# Side-chain edits to a nanobody modelled against a BLUF domain-containing protein

A phenylalanine on a helix was the only aromatic residue at the site examined here, on a BLUF domain-containing protein from Sphingobacteriaceae. Around it lay aliphatic and polar side chains from helices, strands and loops. The binder was a 115-residue nanobody (VHH). All structures and statements about binding came from computation, and none from experiment.

Target sequence: MNNLFALVYLSNATTAFSEEELKDILTVSRSNNSQERVSGVLIYCDGNILQVLEGSKESVYKTYDKIKKDPRHTDLIILQSRDISERNFEDWSMGFRASTKSEFEELEGYLDLRKQVENNRDDSMNQVKTLLVDFINNNR

Starting nanobody: QVQLVESGGGLVQAGGSLRLSCAASGFTSTFKIYAWYRQAPGKEREWVAAITSSGDDPKYADSVKGRFTISRDNAKNTVYLQMNSLKPEDTAVYYCYVYSRRNYWGQGTQVTVSA

The predicted pose of the binder on its target:
Amino acid sequence: MNNLFALVYLSNATTAFSEEELKDILTVSRSNNSQERVSGVLIYCDGNILQVLEGSKESVYKTYDKIKKDPRHTDLIILQSRDISERNFEDWSMGFRASTKSEFEELEGYLDLRKQVENNRDDSMNQVKTLLVDFINNNR
Amino acid sequence: QVQLVESGGGLVQAGGSLRLSCAASGFTSTFKIYAWYRQAPGKEREWVAAITSSGDDPKYADSVKGRFTISRDNAKNTVYLQMNSLKPEDTAVYYCYVYSRRNYWGQGTQVTVSA
């Protein structure tokens, strides 16, 4: 047993995030999650947040407890919570649609959702990856 | 236009059961996340249960696990909450929630559990 755990939640921003706020969330959260050995992805689309957190169960829930207290979002729904045999993500990244300015393209951990292509389903995809792909495709 | 209509609320004695229904119409996308929330007087709205349109892995808040069951009938575009072993602390307005590109909320249905 490799003691890895995954938690996936959906939530709603209390107000739509500006690009400046998205940049701040990306840089601060990526640093904090790296310190806790938490990997995953946060997808932001039109005020909706889907986040995958992976790591030790202790670290994931420690991080989730902080997330629950953040007043920038509300109405959290846990969609998956389960042990996993291996990480789906090596680090933590954040996906959103930004302007065409190059400053976001240079940020570590930024995923440009306009450049994301429909993911090819394959036989090895687990439930976490499948849910993420379905969410992204629904918000294209 | 999207509509969510809850039904099945009412007054029931502790230990009893109720089944809530939420009829969903007007959605254009097949991907949906269904949930039930509740709000007791003077309290913040809290999540109760969730299920995706695939229906493979329903999730529950700890306070209702083992007593409540969320399910869906895709042919009727309806999501259900079966509530068993009801307690007075389950008293609340129950709201249907659907995420499909945007957030949609029902009007709420009152559940009252008497001691």

Residues were numbered sequentially along each chain, without an antibody numbering scheme. All edits were in the nanobody, and each variant was compared with the parent, the best design up to that point.

(1) Y99D, in CDR3, was predicted to be strongly deleterious. Tyr99 had rested against target Leu10, Asn48 and Phe135 and hydrogen-bonded to Asn139. The variant could not be placed reliably, probably because a short, charged aspartate cannot cover this partly nonpolar patch.

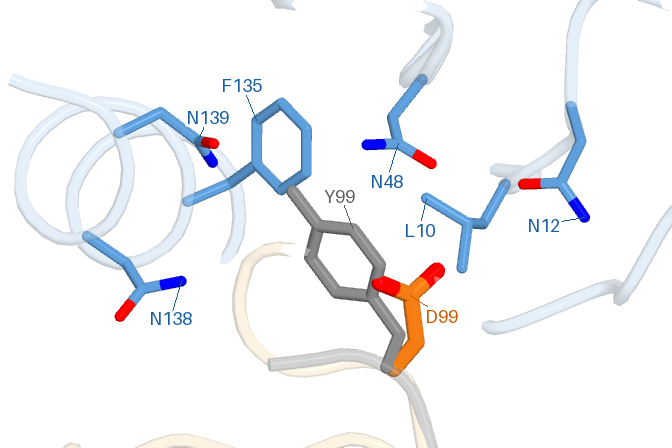
Y99D, laid onto the parent's pose near target Leu10, Phe135 and Asn139, with the old side chain gray, the new one orange and target residues blue. In every panel, a dashed line is a polar contact in that particular model; the description keeps to bonds found in a majority of the models.

(2) F31L in CDR1 with R102Y in CDR3 gave a poorer predicted binder. Phe31 had lain along the target helix over Leu131, Asp134, Phe135 and Asn138, whereas Arg102 only grazed target Asn48. No dependable pose emerged. Loss of the broad ring was the likelier cause, although the edits were not separated.

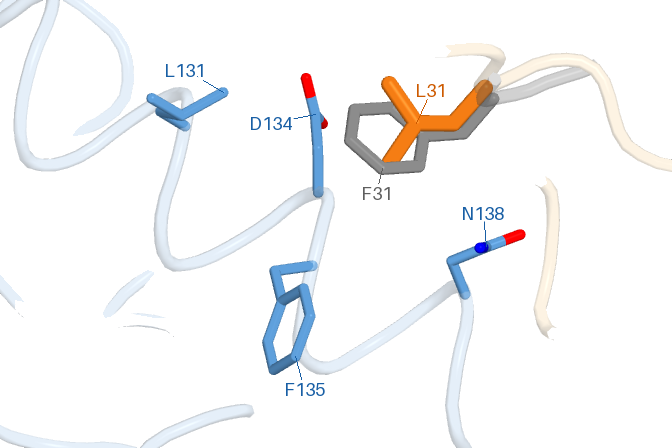
F31L with target Leu131, Asp134, Phe135 and Asn138.

(3) The combination of F31S and Y99F ranked lower. Serine removed the ring that had covered the target helix, and phenylalanine lacked the hydroxyl suited to bonding with target Asn139. Either loss could have mattered, and the binding mode was uncertain.

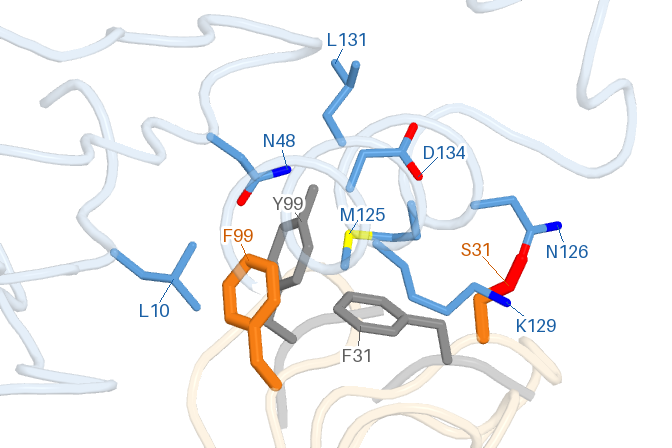
Y99F and F31S with target Leu10, Asn48, Leu131 and Asp134.

(4) F31Q with R101L in CDR3 was far inferior by the score. Arg101 had only brushed target Asn48, Asn138 and Asn139, while polar glutamine was plausibly a poor substitute for a ring against target Leu131 and Phe135. The model did not settle on a position for this variant.

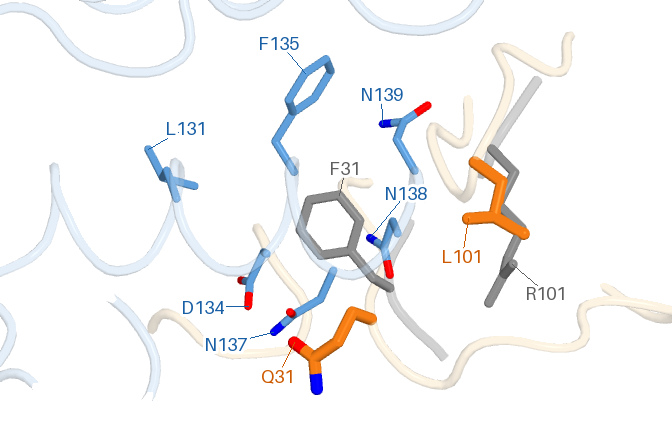
F31Q and R101L with target Leu131, Phe135, Asn138 and Asn139.

(5) I33L in CDR1 together with N103G in CDR3 was predicted to destabilize the complex severely. Ile33 had contacted target Leu79, and Asn103 had hydrogen-bonded to target Asn12 and Asn48. Leucine branches differently and glycine has no side chain for such bonds, but without a trustworthy pose neither edit could be singled out.

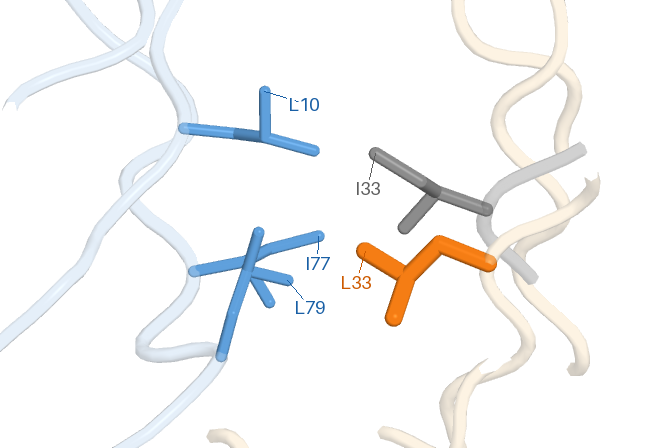
I33L with target Leu10, Ile77 and Leu79.

(6) Y97R, at the base of CDR3, was predicted to be beneficial and became the parent. Tyr97 had leaned on target Leu10 and Ile77, whereas arginine hydrogen-bonded to target Asn12 and the backbone of Asp75. Its long side chain apparently reached polar partners beside the hydrophobic patch, offsetting the lost packing in this background.

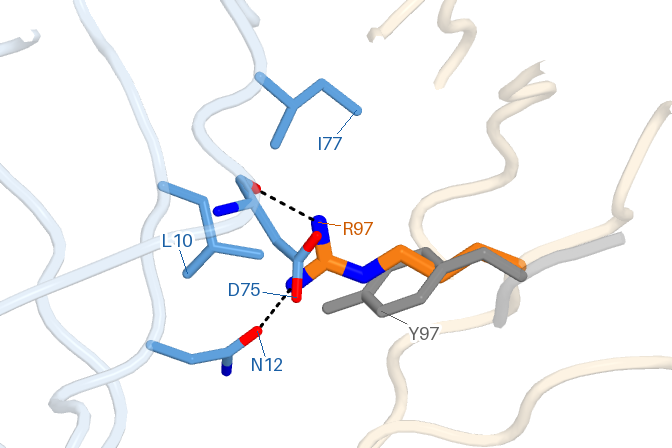
Y97R with target Leu10, Asn12, Asp75 and Ile77.

(7) F31N, Y99F and R101K together ranked far lower. The parent's Arg101 lay against target Asn138 and near the like-charged target Lys101, and lysine kept that positive charge. The other edits removed the ring at 31 and the hydroxyl at 99, which seemed the more probable liabilities, although the pose was unresolved.

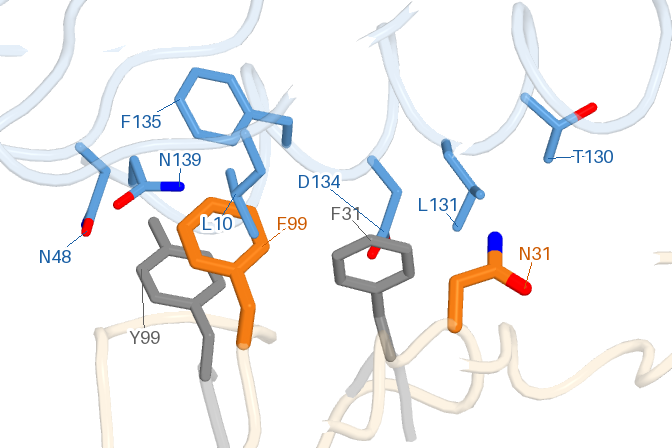
Y99F and F31N with target Leu10, Leu131, Phe135 and Asn139.

(8) D56S in CDR2 with R101Y produced a much poorer predicted binder, with no reliable placement. Asp56 had scarcely reached target Gln127. Tyrosine removed the like-charge pairing with target Lys101 but put a rigid ring where arginine had met target Asn138. These modest contacts did not explain so large a drop.

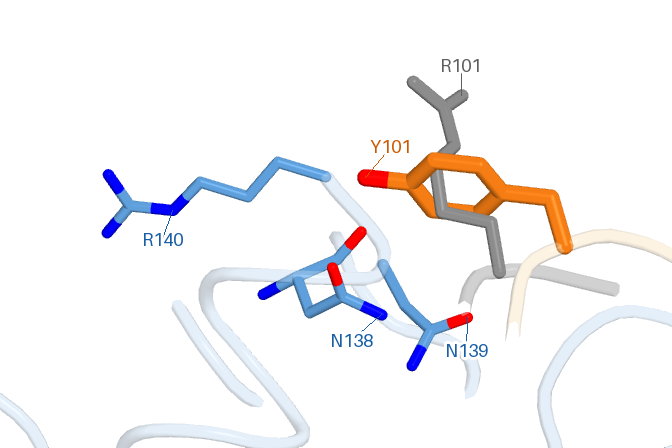
R101Y, laid onto the parent's pose, with target Asn138, Asn139 and Arg140.

(9) S54T and G55I in CDR2, with N103S, were predicted to stabilize the complex, and all three were carried forward. Neither Ser54 nor Gly55 had made steady contact. Thr54 now hydrogen-bonded to target Asp134, Ile55 packed against target Gln127 and Leu131, and nanobody Asp57 gained a bond to target Gln80. Ser103 lost its predecessor's bond to target Asn48 and only skimmed Asn12. The benefit therefore probably arose from CDR2 engaging the helix, though no edit was isolated.

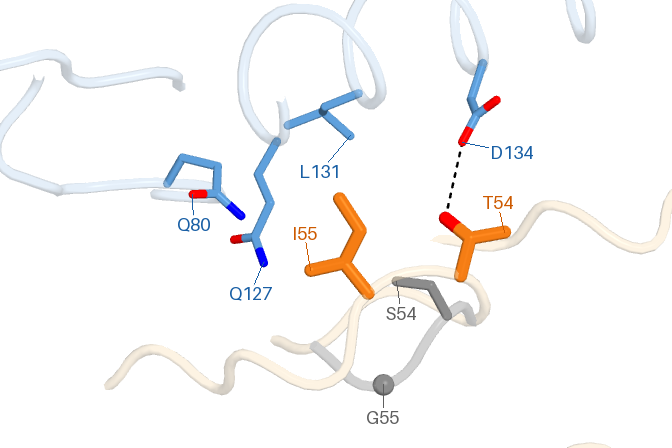
G55I and S54T with target Gln80, Gln127, Leu131 and Asp134.

(10) T52V in CDR2 with the reversion R97Y was superior by the score and became the parent. Thr52 had hardly met target Leu131, whereas valine, similar in shape but nonpolar, packed against it. Tyr97 traded arginine's bonds to target Asn12 and Asp75 for contact with Ile77, and nanobody Ser103 now bonded to both target Asn12 and Asn48. The preference at 97 may thus have depended on its neighbours, or valine may have outweighed a cost of the reversion.

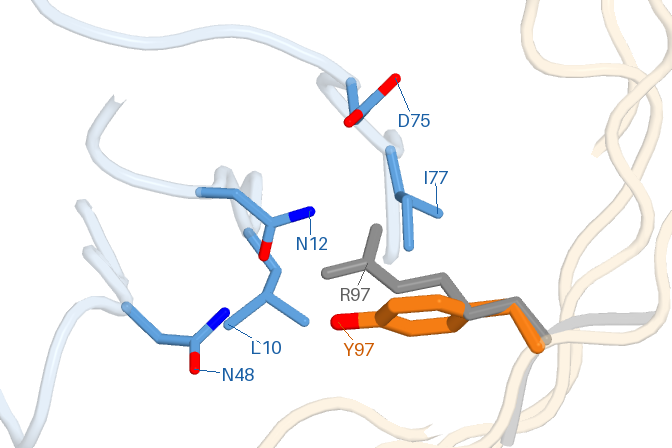
R97Y with target Leu10, Asn12, Asn48, Asp75 and Ile77.

(11) I55L, D57S and R102Y were predicted to be neutral as a set, and the parent was kept. Leu55 only grazed target Leu131, where isoleucine had packed, and nanobody Arg101 lost its packing against target Asn138. Positions 57 and 102 had marginal contact at most, before and after, which may explain the tolerance. The result also pointed toward F31L as the cause of the decline in variant 2.

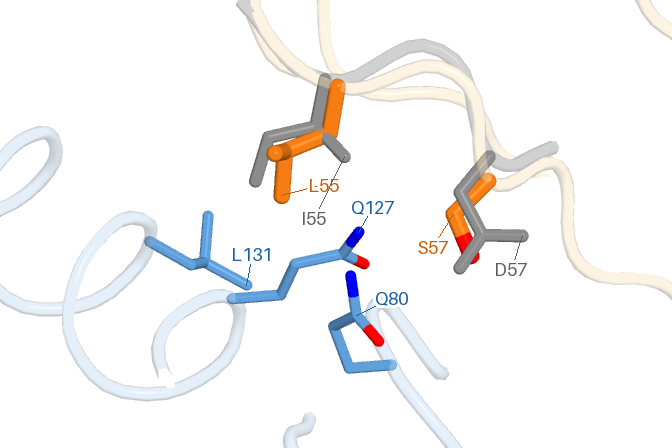
I55L and D57S with target Gln80, Gln127 and Leu131.

(12) Y99F with S100R, both in CDR3, ranked much lower. Phe99 kept the ring contacts and still touched target Asn139, but no longer hydrogen-bonded to it. Arg100 bonded to the backbone of target Asn138, which serine had barely reached. Meanwhile nanobody Arg101 lost its packing on that residue and Ser103 its bond to target Asn48, so one new bond apparently failed to repay several losses.

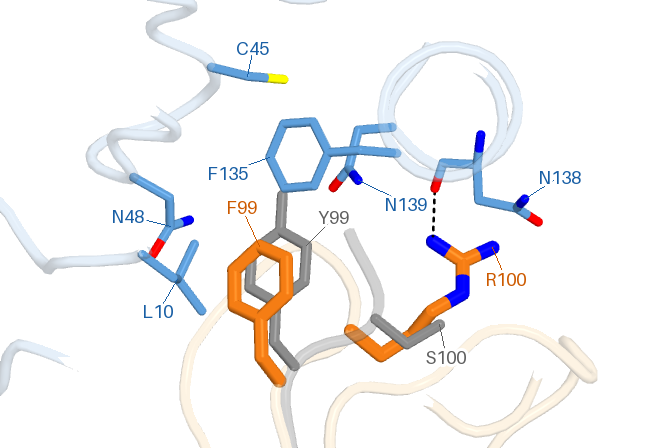
Y99F and S100R with target Leu10, Phe135, Asn138 and Asn139.

(13) Y99F, S100A and S103Q gave a poorer predicted binder. Phe99 again stayed against target Leu10, Asn48 and Phe135 without the bond to Asn139, and Ala100 gave up a faint contact with target Asn138. The longer Gln103 packed against and bonded to target Asn12 but missed Asn48. The thinner network of bonds to these asparagines was a plausible cause.

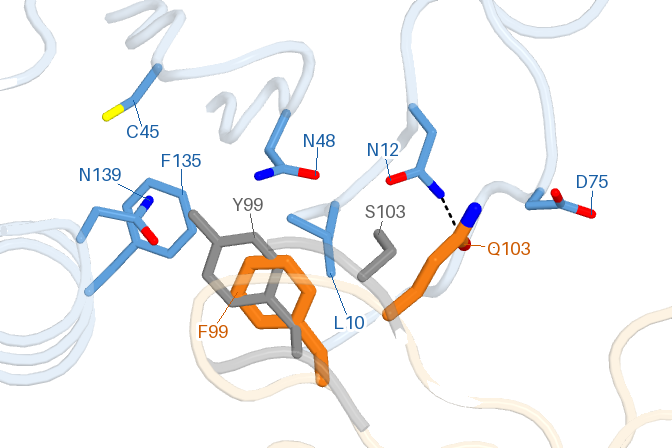
Y99F and S103Q with target Asn12, Asn48, Phe135 and Asn139.

(14) V52W alone was predicted to destabilize the complex greatly. Tryptophan retained valine's contact with target Leu131 and added Leu79 and Gln80. However, nanobody Phe31 and Ile55 both lost Leu131, and Lys59 lost target Ile78. The bulky indole seemed to gain its contacts by displacing its neighbours.

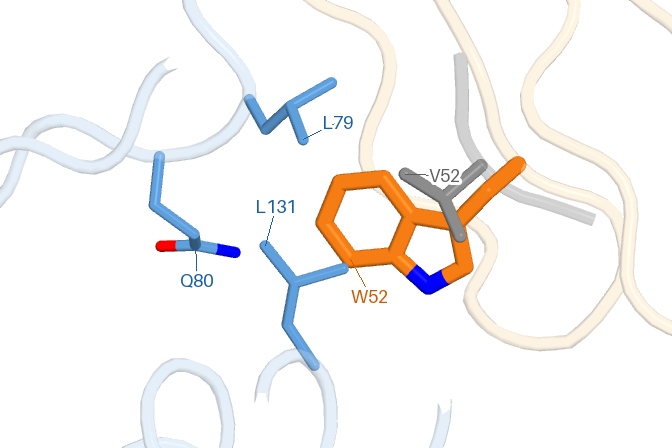
V52W with target Leu79, Gln80 and Leu131.

(15) S29G and F31L in CDR1, with D57G, were far inferior by the score. Gly29 lost serine's hydrogen bond to target Asn138, Leu31 kept three of the ring's partners but not target Leu131, and Gly57 shed only marginal contacts. Nanobody Val52 also lost Leu131, and Lys59 lost target Ile78. New contacts from nanobody Ala50 to target Ile77 and from the Asp56 backbone to target Gln127 evidently did not compensate.

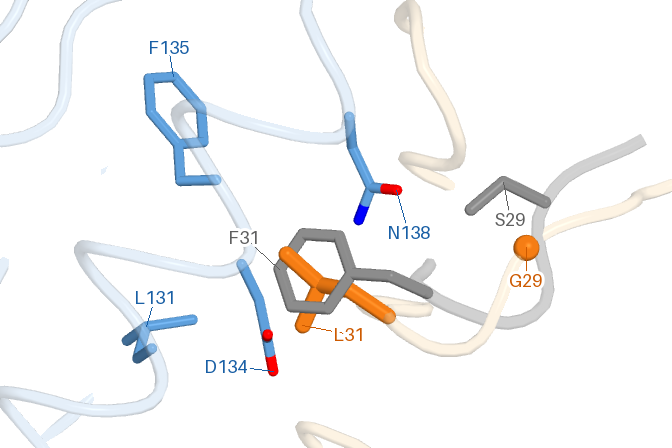
F31L and S29G with target Leu131, Asp134, Phe135 and Asn138.

(16) I33L, V52P and S100Y were predicted to be highly deleterious, and no credible pose was found. The edits altered the partners of target Leu79 and Leu131 and added bulk where Ser100 had grazed target Asn138. Proline may also have distorted CDR2. I33L had now appeared in two sharp declines, but never alone.

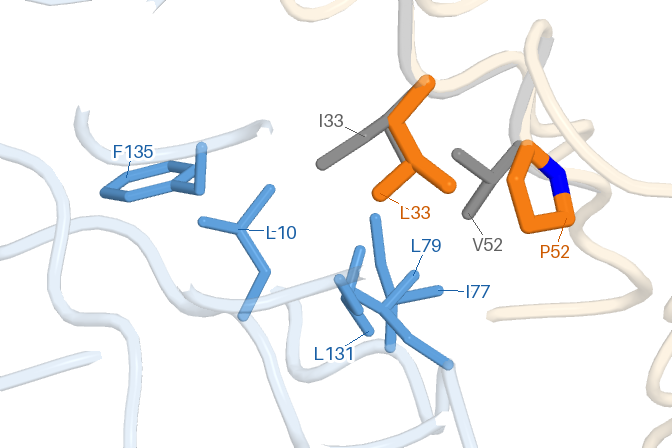
I33L and V52P, laid onto the parent's pose, with target Leu79, Leu131 and Phe135.

(17) S100A with R101K ranked about level with the parent, which was retained. Ala100 made no steady contact, and Lys101 still lay against target Asn138 without arginine's bond to its backbone. That bond appeared dispensable, and these two edits were probably not the main liabilities in variants 13 and 7.

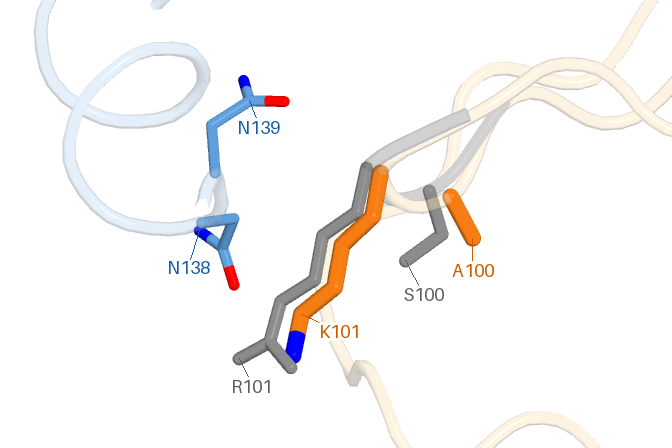
R101K and S100A with target Asn138 and Asn139.

The best design was variant 10, which carried T52V, S54T, G55I and N103S, with Tyr97 restored. It was a far better predicted binder than the start, and its modelled interface was of moderate confidence.

Final nanobody: QVQLVESGGGLVQAGGSLRLSCAASGFTSTFKIYAWYRQAPGKEREWVAAIVSTIDDPKYADSVKGRFTISRDNAKNTVYLQMNSLKPEDTAVYYCYVYSRRSYWGQGTQVTVSA

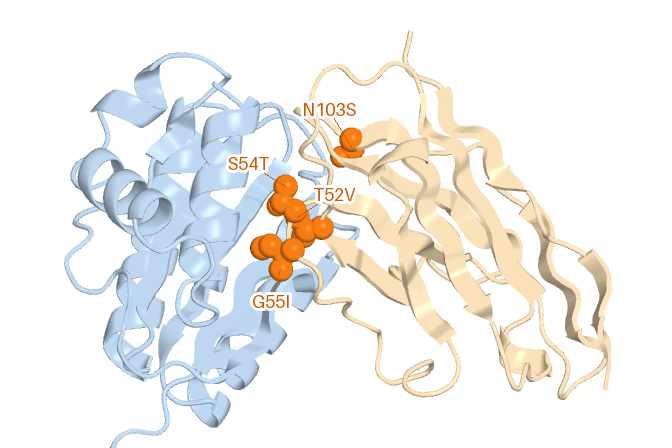
The final complex, with the target pale blue, the nanobody pale orange and side chains differing from the start as orange spheres.

The predictions favored aromatic residues at nanobody positions 31 and 99, flanking target Phe135: phenylalanine along the helix, and a tyrosine able to bond to target Asn139. They also favored compact nonpolar side chains at 52 and 55 against target Leu131, with Ile33 against target Leu79. Small polar residues suited the rim, where Ser29 met target Asn138, Thr54 met Asp134, and Ser103 met Asn12 and Asn48. Framework Tyr37, Arg45, Trp47 and Trp105 and CDR2 Lys59 covered the target stretch from Asp75 to Gln80, including a salt bridge from Arg45 to Asp75, but were never varied.

Position 97 accommodated tyrosine or arginine, and 57 and 100 to 102 tolerated some substitutions. The predictions disfavored aspartate at 99 and tryptophan at 52. Every variant that replaced Phe31 or Ile33, or carried Y99F, also ranked lower, although those edits were always made alongside others.